# Reviewing an antibody Fv against an Erwiniaceae nickase/helicase protein

A tyrosine on a helix, with a lysine next to it and acidic loops nearby, marks this site on a conjugal transfer nickase/helicase domain-containing protein from Erwiniaceae. Every structure here is predicted, and every verdict on binding is computed from those structures rather than measured.

The target, possibly a single domain of the protein: MLPESAPAGEESISEVSRQESGKPEITDGEGFLQWLRQSVTDGTLSVNERDSVLHILARFIFVASPDIFYKYLSSAGDDIQDKHQLQKSFEALSVHHSRNGKGLYHYHKYDEPDKSGRFIKVSGYMIETNLIFRKGSCPPDSIWLSPRS

The starting Fv: VH: EVQLQESGPSLVKPSQTLSLTCSVTGDSVSSHQRSWIRKFPGNKLEYMGYISSRGSTGYHPSLKSRISITRDTSKNQHYLQLSSVTTEDTATYYCANSEMSYWGEGTLVTVSA VL: DIVLTQSPATLSVTPGDSVSLSCRASQSIKFAVHWYQQKSHESPRLLIKYAELLYSGIPSRFSGSGSGTDFTLSINSVETEDFGMYFCQQSKRQPLTFGGGTKLEIK

Predicted structure:
């Protein structure tokens, strides 16, 4: 896991997102979503930093793929073996926005905050910010991402 | 462009407190987790600790009794304090972003009588 | 603490050679290993995150593989700017730890 998620909170995240007594009560995708919520609340996942896996885009939060699943599988999701099955379980929750039958969105992520010059293409899911942030606690939009032109 | 720059004294006497500043430009110091890392002679790297965007801290267990990481949002800086230093604290000190994807230039601190 | 053991300690090669650097963890860290390059008088530079994800702006001659306890950084056709120190780092458990490094030097 990259440094932003390396501190002591990583171990806490692992414990919080596992529900030992309720295992048949939630799916792997539900556990992932709970972990995502908790990690934002605890500040153990950064938001809107150039290399963050989470970026605010108006009423949505962009969740970078495949990075986010590797972070989860390397921490709270340690007992999950198959990234693709985890990703499918998350998609089955149907909390991500889709268009034209496609659930992944593609953005340009820039090296500079004025969104000029060099960029890379990034892919991720768009979920409503209210699934992650309490009312009034959502950060402003990311300065790093722009829609594909 | 996001830039990180360490500053502080290059020489510290044993038993004193080492105090370093990381100045952040092109980004807000309080928007993201900030980390301190040091490299000892012999190329050994040690992650010292962090301050989160919410102001909470986490420290390497071996340093817990001597380390403090703080920030000042009005100056856009964060700070490392390491008390009761010995010659074993001689190292190059770096600040880094939350991903450790970019680092300051580093500053060598020698602890010597 | 999770100990990361890098081998070899030094690797002497000629530009154009392809090389592999090893990082072995004292316990499973799944994919939570990251690779850094540090040249003389420079700061560490992130190359690979999560064992296999190439960081933005890093040349494609760099690649990473492995999971669990055994990890490899590969450089296909070493270039003169590639000489320096290479470190692995784990983010699975606190405290975060680095490997002891591998020095890649010109033969």
């Amino acid at each position: 896991m990259l440094p932003e998620s390396a501190p002591a909170g990583e171990e806490s995240i692992s414990e919080v997102s596992r529900q030992e007594s309720g295992k048949p009560e939630i799916t792997d995708g539900e556990g992932f979503l709970q972990w995502l919520r908790q990690s934002v609340t605890d500040g153990t996942l950064s938001v809107n930093e150039r290399d963050s896996v989470l970026h605010i885009l108006a009423r949505f939060i962009f969740v970078a793929s495949p990075d986010i699943f590797y972070k989860y599988l390397s921490s709270a999701g340690d007992d999950i073996q198959d990234k693709h099955q985890l990703q499918k379980s998350f998609e089955a929750l149907s909390v991500h926005h889709s268009r034209n039958g496609k659930g992944l969105y593609h953005y340009h992520k820039y090296d500079e905050p004025d969104k000029s010059g060099r960029f890379i293409k990034v892919s991720g899911y768009m979920i409503e910010t209210n699934l992650i942030f309490r009312k009034g606690s959502c950060p402003p939009d990311s300065i790093w991402l722009s829609p594909r032109s | 462009e996001v830039q990180l720059q360490e500053s502080g004294p290059s020489l510290v006497k044993p038993s004193q407190t080492l105090s370093l500043t990381c100045s952040v430009t092109g980004d807000s110091v309080s928007s993201h987790q900030r980390s301190w890392i040091r490299k000892f002679p012999g190329n050994k790297l040690e992650y010292m600790g962090y301050i989160s965007s919410r102001g909470s801290t986490g420290y390497h267990p071996s340093l817990k009794s001597r380390i403090s990481i703080t920030r000042d949002t009005s100056k856009n800086q964060h700070y490392l304090q390491l008390s009761s230093v010995t010659t074993e604290d001689t190292a190059t000190y770096y600040c880094a972003n939350s991903e450790m994807s970019y680092w300051g230039e580093g500053t060598l601190v020698t602890v010597s009588a | 603490d999770i100990v990361l053991t890098q081998s070899p300690a030094t690797l002497s090669v000629t530009p154009g050679d392809s090389v592999s650097l090893s990082c072995r963890a004292s316990q499973s860290i799944k994919f939570a290993v990251h690779w850094y390059q540090q040249k003389s008088h420079e700061s560490p530079r992130l190359l690979i995150k999560y064992a296999e994800l190439l960081y933005s702006g890093i040349p494609s001659r760099f690649s990473g593989s492995g999971s669990g306890t055994d990890f490899t950084l590969s450089i296909n056709s070493v270039e003169t700017e590639d000489f320096g120190m290479y470190f692995c780092q784990q983010s699975k458990r606190q405290p975060l730890t680095f490997g002891g490094g591998t020095k890649l030097e010109i033969k």

HC and LC denote the binder's heavy and light chains, each numbered sequentially rather than by an antibody scheme. At the outset, the LC lies against target D67, Y70 and K71, while the HC meets the loop carrying target E49, R50 and D51. Each candidate is made from and compared with the template, the best design so far.

## LC E52->M

With LC E52->M, the modelled interaction gets much weaker. The glutamate in CDR-L2 hydrogen bonds to target Y70, and methionine offers similar length without the carboxylate. Losing that bond is a plausible cause, but the candidate has no reliable pose in which to check it.

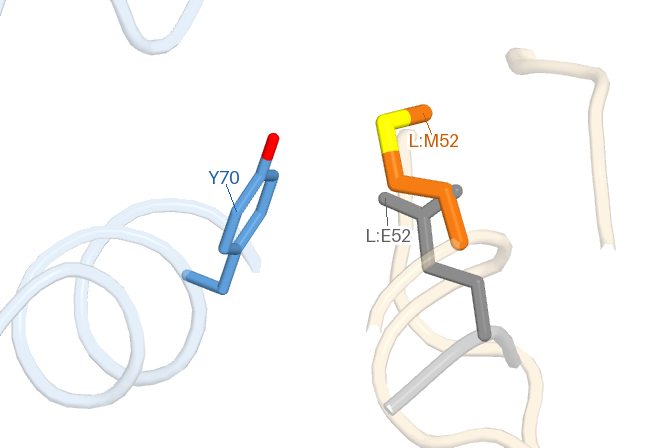
LC E52->M beside target Y70, with the old side chain gray, the new one orange and the target blue. Only one of the repeated predictions is pictured each time, with dashes for its possible hydrogen bonds; the text counts only contacts that most of the models share.

## HC S101->N + LC Y55->K

The pair HC S101->N + LC Y55->K is far inferior by the score. Both original hydroxyl side chains hydrogen bond to target D51. Lysine might seem a natural partner for an aspartate, yet the complex cannot be placed with confidence. Hydrogen-bond geometry may matter more than added charge, though neither mutation is tested alone.

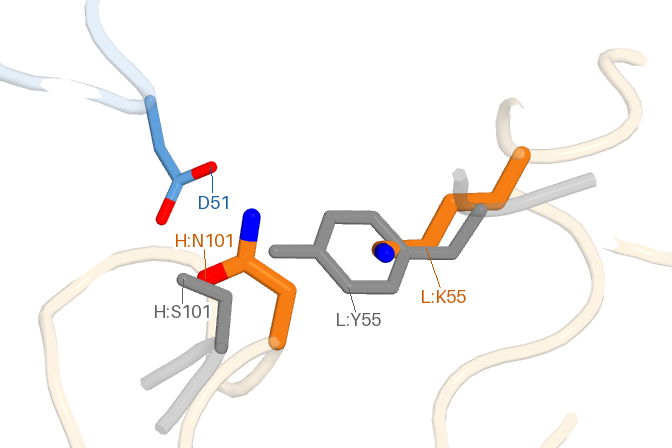
HC S101->N + LC Y55->K, shown with target D51.

## LC S56->G

LC S56->G makes the modelled interaction stronger, and this candidate becomes the template. The CDR-L2 serine rests against target I120, which glycine only grazes. The pose shifts, and HC S101 now packs against target D51. Removing the side chain may let the Fv settle better elsewhere.

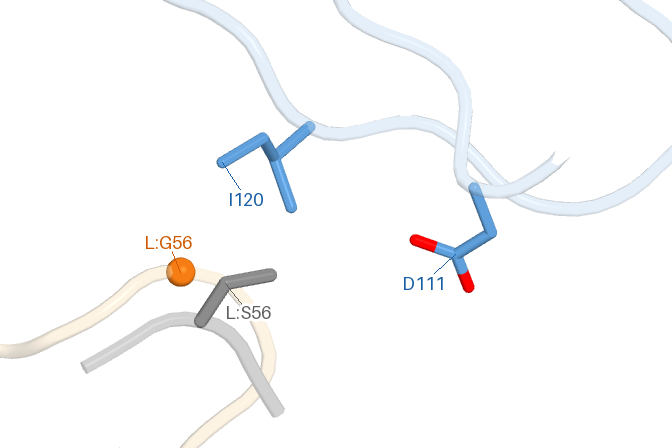
LC S56->G near target D111 and I120.

## LC G56->S + LC K92->R

Combining LC G56->S + LC K92->R weakens the modelled interaction. Serine regains its contact with target I120, while in CDR-L3 the lysine's salt bridge to target D78 gives way to a backbone hydrogen bond with target S5. The pose moves, and HC S101 stops packing on target D51. Undoing the glycine could explain the decline, so arginine's share is uncertain.

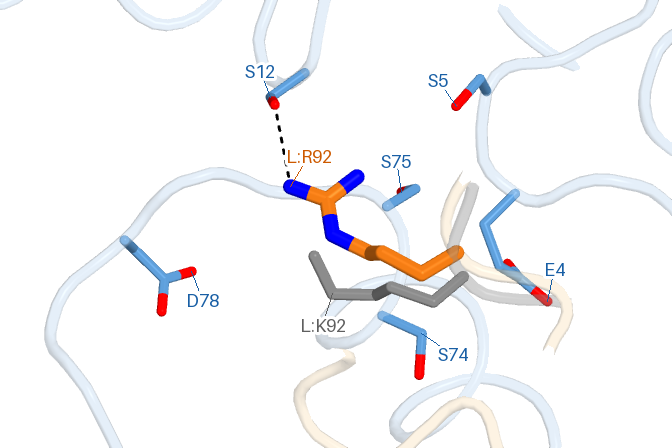
LC K92->R among target residues including S5, S74 and D78.

## LC Y50->K

The LC Y50->K candidate is far inferior by the score. The CDR-L2 tyrosine lies against target Y70 and K71, whereas the lysine variant yields no trustworthy pose. It probably suffers from losing a broad aromatic face and putting a positive charge near target K71.

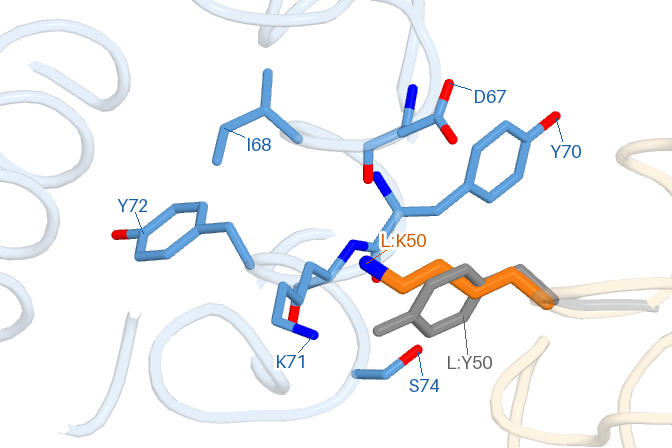
LC Y50->K laid onto the template's pose, near target D67, Y70, K71 and S74.

## HC E99->N

HC E99->N leaves the modelled interaction much weaker. This CDR-H3 glutamate forms a salt bridge with target K71 and touches target D51. Asparagine is shorter and neutral, and no dependable pose emerges, which suggests that the charge pair helps anchor the Fv.

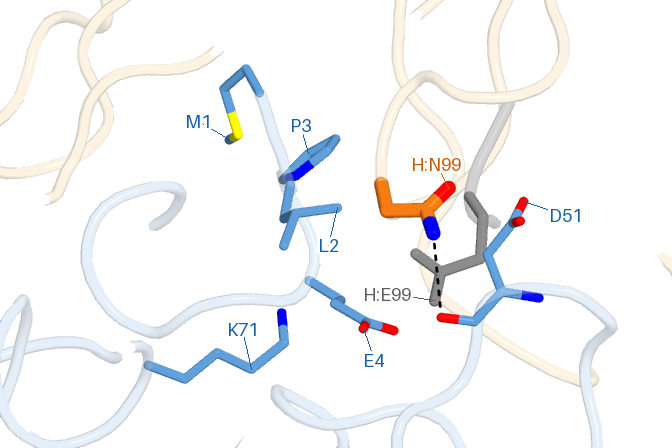
HC E99->N with target residues including D51 and K71.

## HC H32->G + LC F31->Y

HC H32->G + LC F31->Y is far superior by the score, and both mutations enter the template. Histidine in CDR-H1 leans on target S46 and E49; glycine instead hydrogen bonds to that glutamate through its backbone. As the pose shifts, HC D27 and HC S31 pack against target E49, and HC S31 makes a backbone-to-backbone hydrogen bond with target V47.

At LC 31, either ring packs on target Y70. The contacts suggest that glycine lets CDR-H1 approach more closely, but the two contributions are not separated.

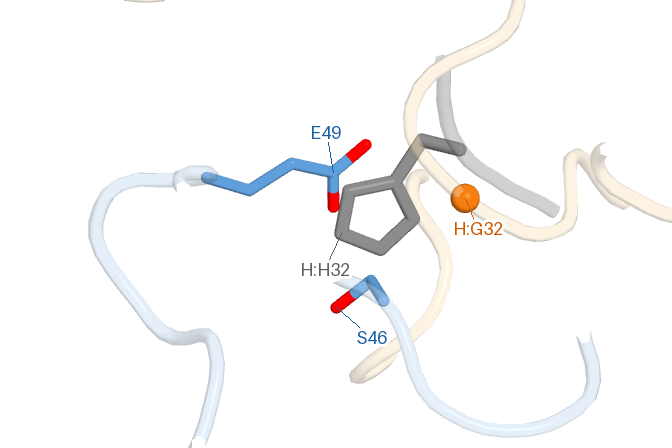
HC H32->G beside target S46 and E49.

## HC G32->Q + LC R93->K

After HC G32->Q + LC R93->K, the modelled interaction is much weaker. Glutamine only brushes target E49, without glycine's backbone bond, and the link from HC S31 to target V47 disappears. LC 93 goes from no stable contact to a faint one with target E4. Crowding in CDR-H1 looks the likelier explanation.

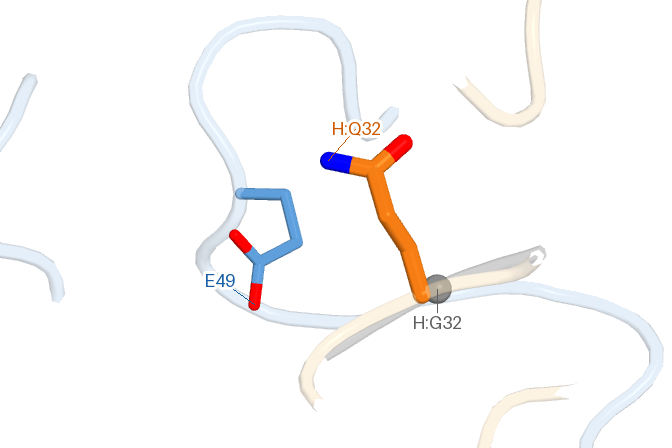
HC G32->Q near target E49, with the old binder laid onto the new pose.

## HC S98->Q + LC L53->K

By the score, HC S98->Q + LC L53->K is far inferior. The serine's hydrogen bonds to target S46 and E49 give way to glutamine bonding with the backbone of target T44. Lysine gains a salt bridge to target D67 but lacks leucine's packing on target Y70. The pose shifts and CDR-H1 loses contacts, changes the new charge pair apparently cannot offset.

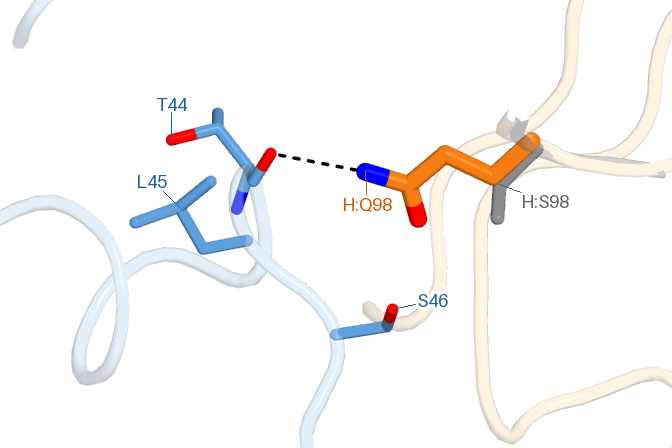
HC S98->Q near target T44, L45 and S46, with the old binder laid onto the new pose.

## HC G32->R + LC Y50->H

The mutations HC G32->R + LC Y50->H sharply weaken the modelled interaction. Arginine trades glycine's backbone bond for packing on target E49 and a salt bridge to target D51. Histidine still lies against target Y70 and K71, but hydrogen bonds to target D67 instead of K71. Despite these reasonable contacts, the Fv moves and HC S31 loses target V47, again suggesting that bulk at HC 32 displaces the loop.

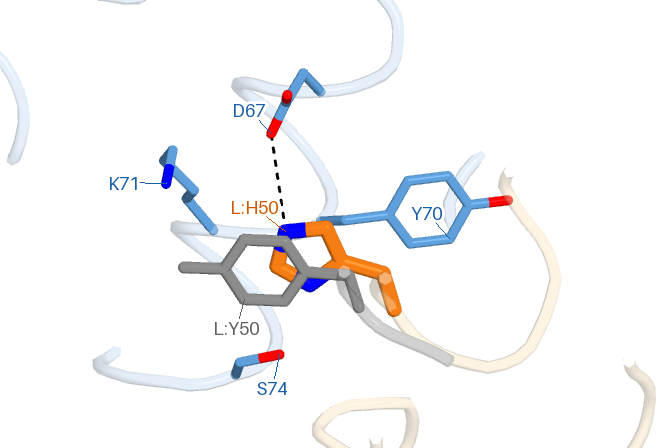
LC Y50->H with target D67, Y70, K71 and S74.

## HC R34->H + LC A32->P

HC R34->H + LC A32->P is inferior by the score. Arginine's salt bridge to target E49 is lost, and the shorter histidine finds no lasting partner. Proline packs against target S74, which alanine hardly reaches. That gain may be too small to cover the missing bridge and the loss of neighbouring CDR-H1 contacts with target V47 and E49.

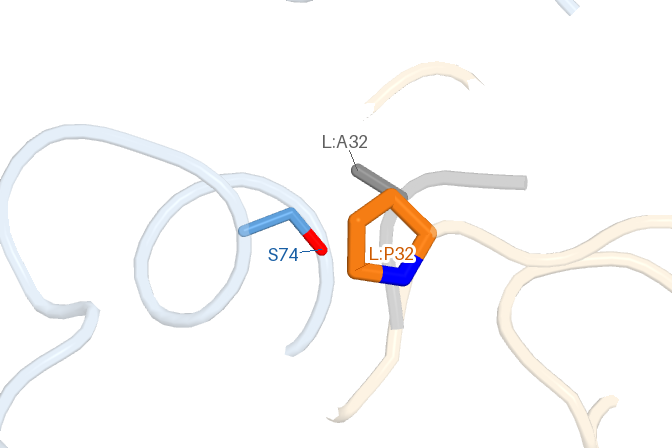
LC A32->P beside target S74.

## HC S98->G + LC Y31->F

With HC S98->G + LC Y31->F, the modelled interaction gets weaker. Glycine lacks the hydroxyl for bonding to target S46 and E49, and HC E99 and HC S101 stop packing on target D51. Phenylalanine keeps the ring contact with target Y70. The missing serine is the more visible suspect, although the tyrosine hydroxyl may also contribute.

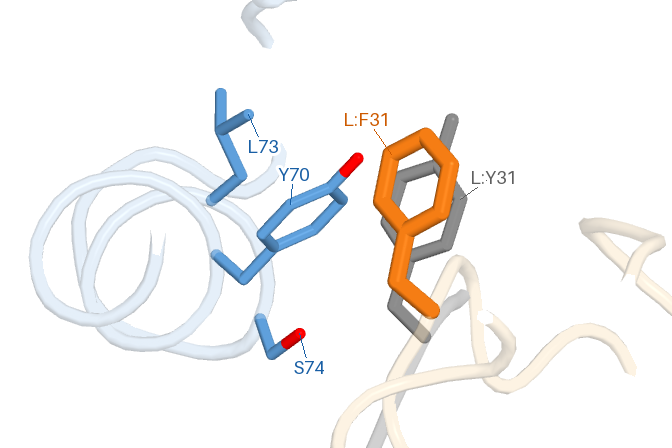
LC Y31->F with target Y70, L73 and S74.

## HC R34->Q + HC S101->A

The candidate carrying HC R34->Q + HC S101->A is far inferior by the score. Glutamine makes no stable contact in place of the salt bridge to target E49, and alanine merely skims target D51, where serine hydrogen bonds. Each mutation takes a polar partner from the same acidic loop, so either or both could be responsible.

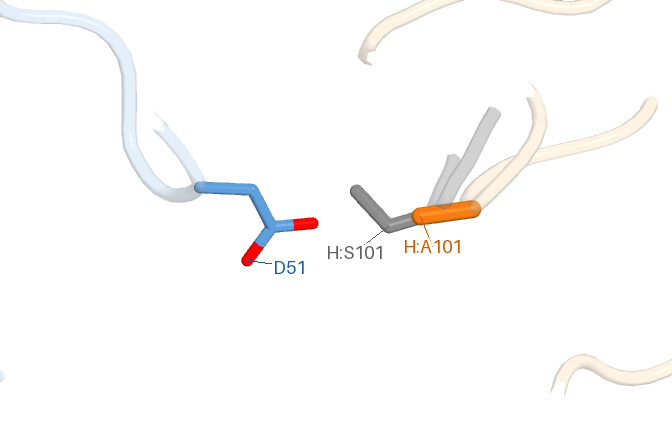
HC S101->A next to target D51.

## LC I29->Y + LC K49->R

LC I29->Y + LC K49->R strengthens the modelled interaction, and the pair is carried forward. Neither residue at LC 29 touches the target consistently, and arginine at framework position LC 49 keeps lysine's salt bridge to target D67. Elsewhere, HC D27 gains hydrogen bonds to target W144 and the backbone of target R50, while some other contacts lapse. The local contacts do not explain the improvement.

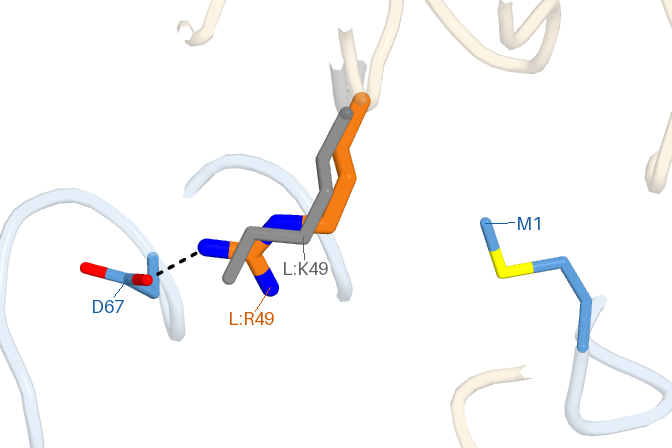
LC K49->R with target M1 and D67.

## LC K92->T

On its own, LC K92->T makes the modelled interaction much weaker. Lysine forms a salt bridge with target D78, whereas the short, neutral threonine only glances off target S74. HC D27 also loses its recently gained hydrogen bonds. The bridge may therefore help hold the orientation of the whole Fv.

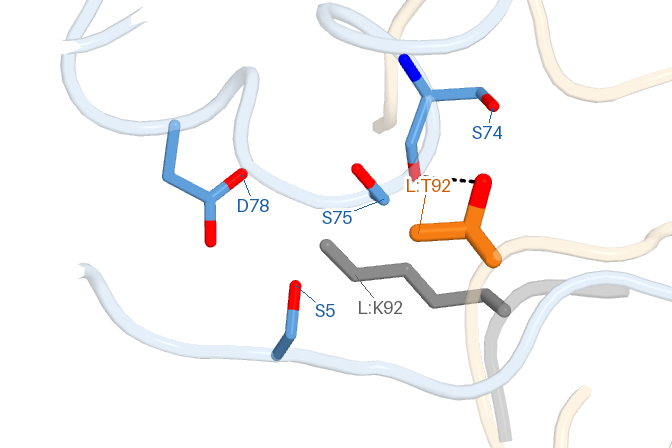
LC K92->T near target S5, S74, S75 and D78.

## HC S101->N + LC Y50->P

Together, HC S101->N + LC Y50->P are far inferior by the score. In the template, the serine hydrogen bonds to target D51, and the tyrosine covers target Y70, K71 and S74 while hydrogen bonding to that lysine. No credible pose is found for the candidate. Proline removes the aromatic ring and may distort CDR-L2, but asparagine could share the blame.

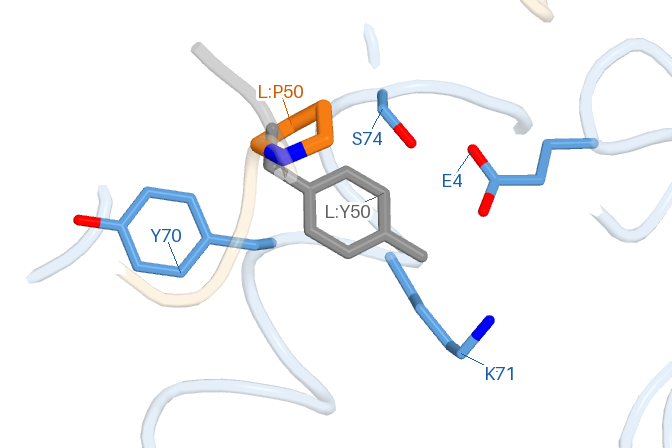
LC Y50->P laid onto the template's pose, near target Y70, K71 and S74.

## The design with HC H32->G + LC I29->Y + LC F31->Y + LC K49->R + LC S56->G

The best design overall carries these five mutations. It is far superior to the starting Fv by the score, and its interface is predicted with confidence.

Its sequence: VH: EVQLQESGPSLVKPSQTLSLTCSVTGDSVSSGQRSWIRKFPGNKLEYMGYISSRGSTGYHPSLKSRISITRDTSKNQHYLQLSSVTTEDTATYYCANSEMSYWGEGTLVTVSA VL: DIVLTQSPATLSVTPGDSVSLSCRASQSYKYAVHWYQQKSHESPRLLIRYAELLYGGIPSRFSGSGSGTDFTLSINSVETEDFGMYFCQQSKRQPLTFGGGTKLEIK

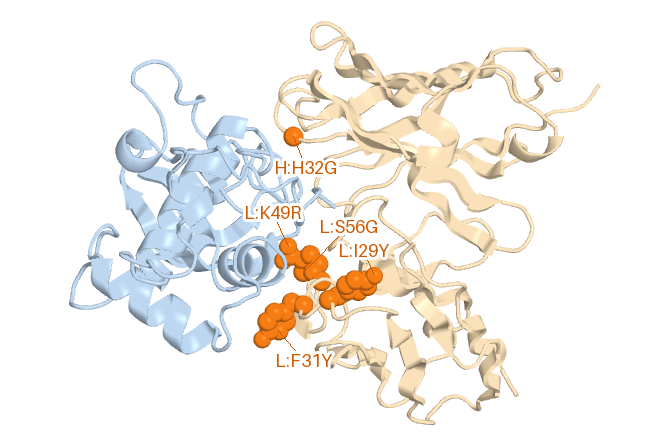
The whole final complex, with the target pale blue, the binder pale orange and side chains that differ from the start as orange spheres.

## What this target wants from a binder

Around target Y70, the predictions favor aromatic rings at LC 31 and LC 50, leucine at LC 53 and a hydrogen-bonding glutamate at LC 52. They also favor matched charges: HC E99 with target K71, LC K92 with target D78, HC R34 with target E49 and LC R49 with target D67. Single mutations support LC Y50, LC E52, HC E99 and LC K92; the rest are inferred from paired changes and contacts.

Along the acidic loop, the preferred designs use small residues: serines at HC 98 and HC 101 for hydrogen bonds to target E49 and D51, and glycine at HC 32, apparently for a close backbone approach. LC Y55 also bonds to target D51, and glycine is favored over serine beside it at LC 56.

The predictions argue against bulk at HC 32, neutralizing the salt bridges, and replacing CDR-L2's tyrosines or leucine with lysine. A new salt bridge does not pay off in these models when the close fit of CDR-H1 is lost along with it.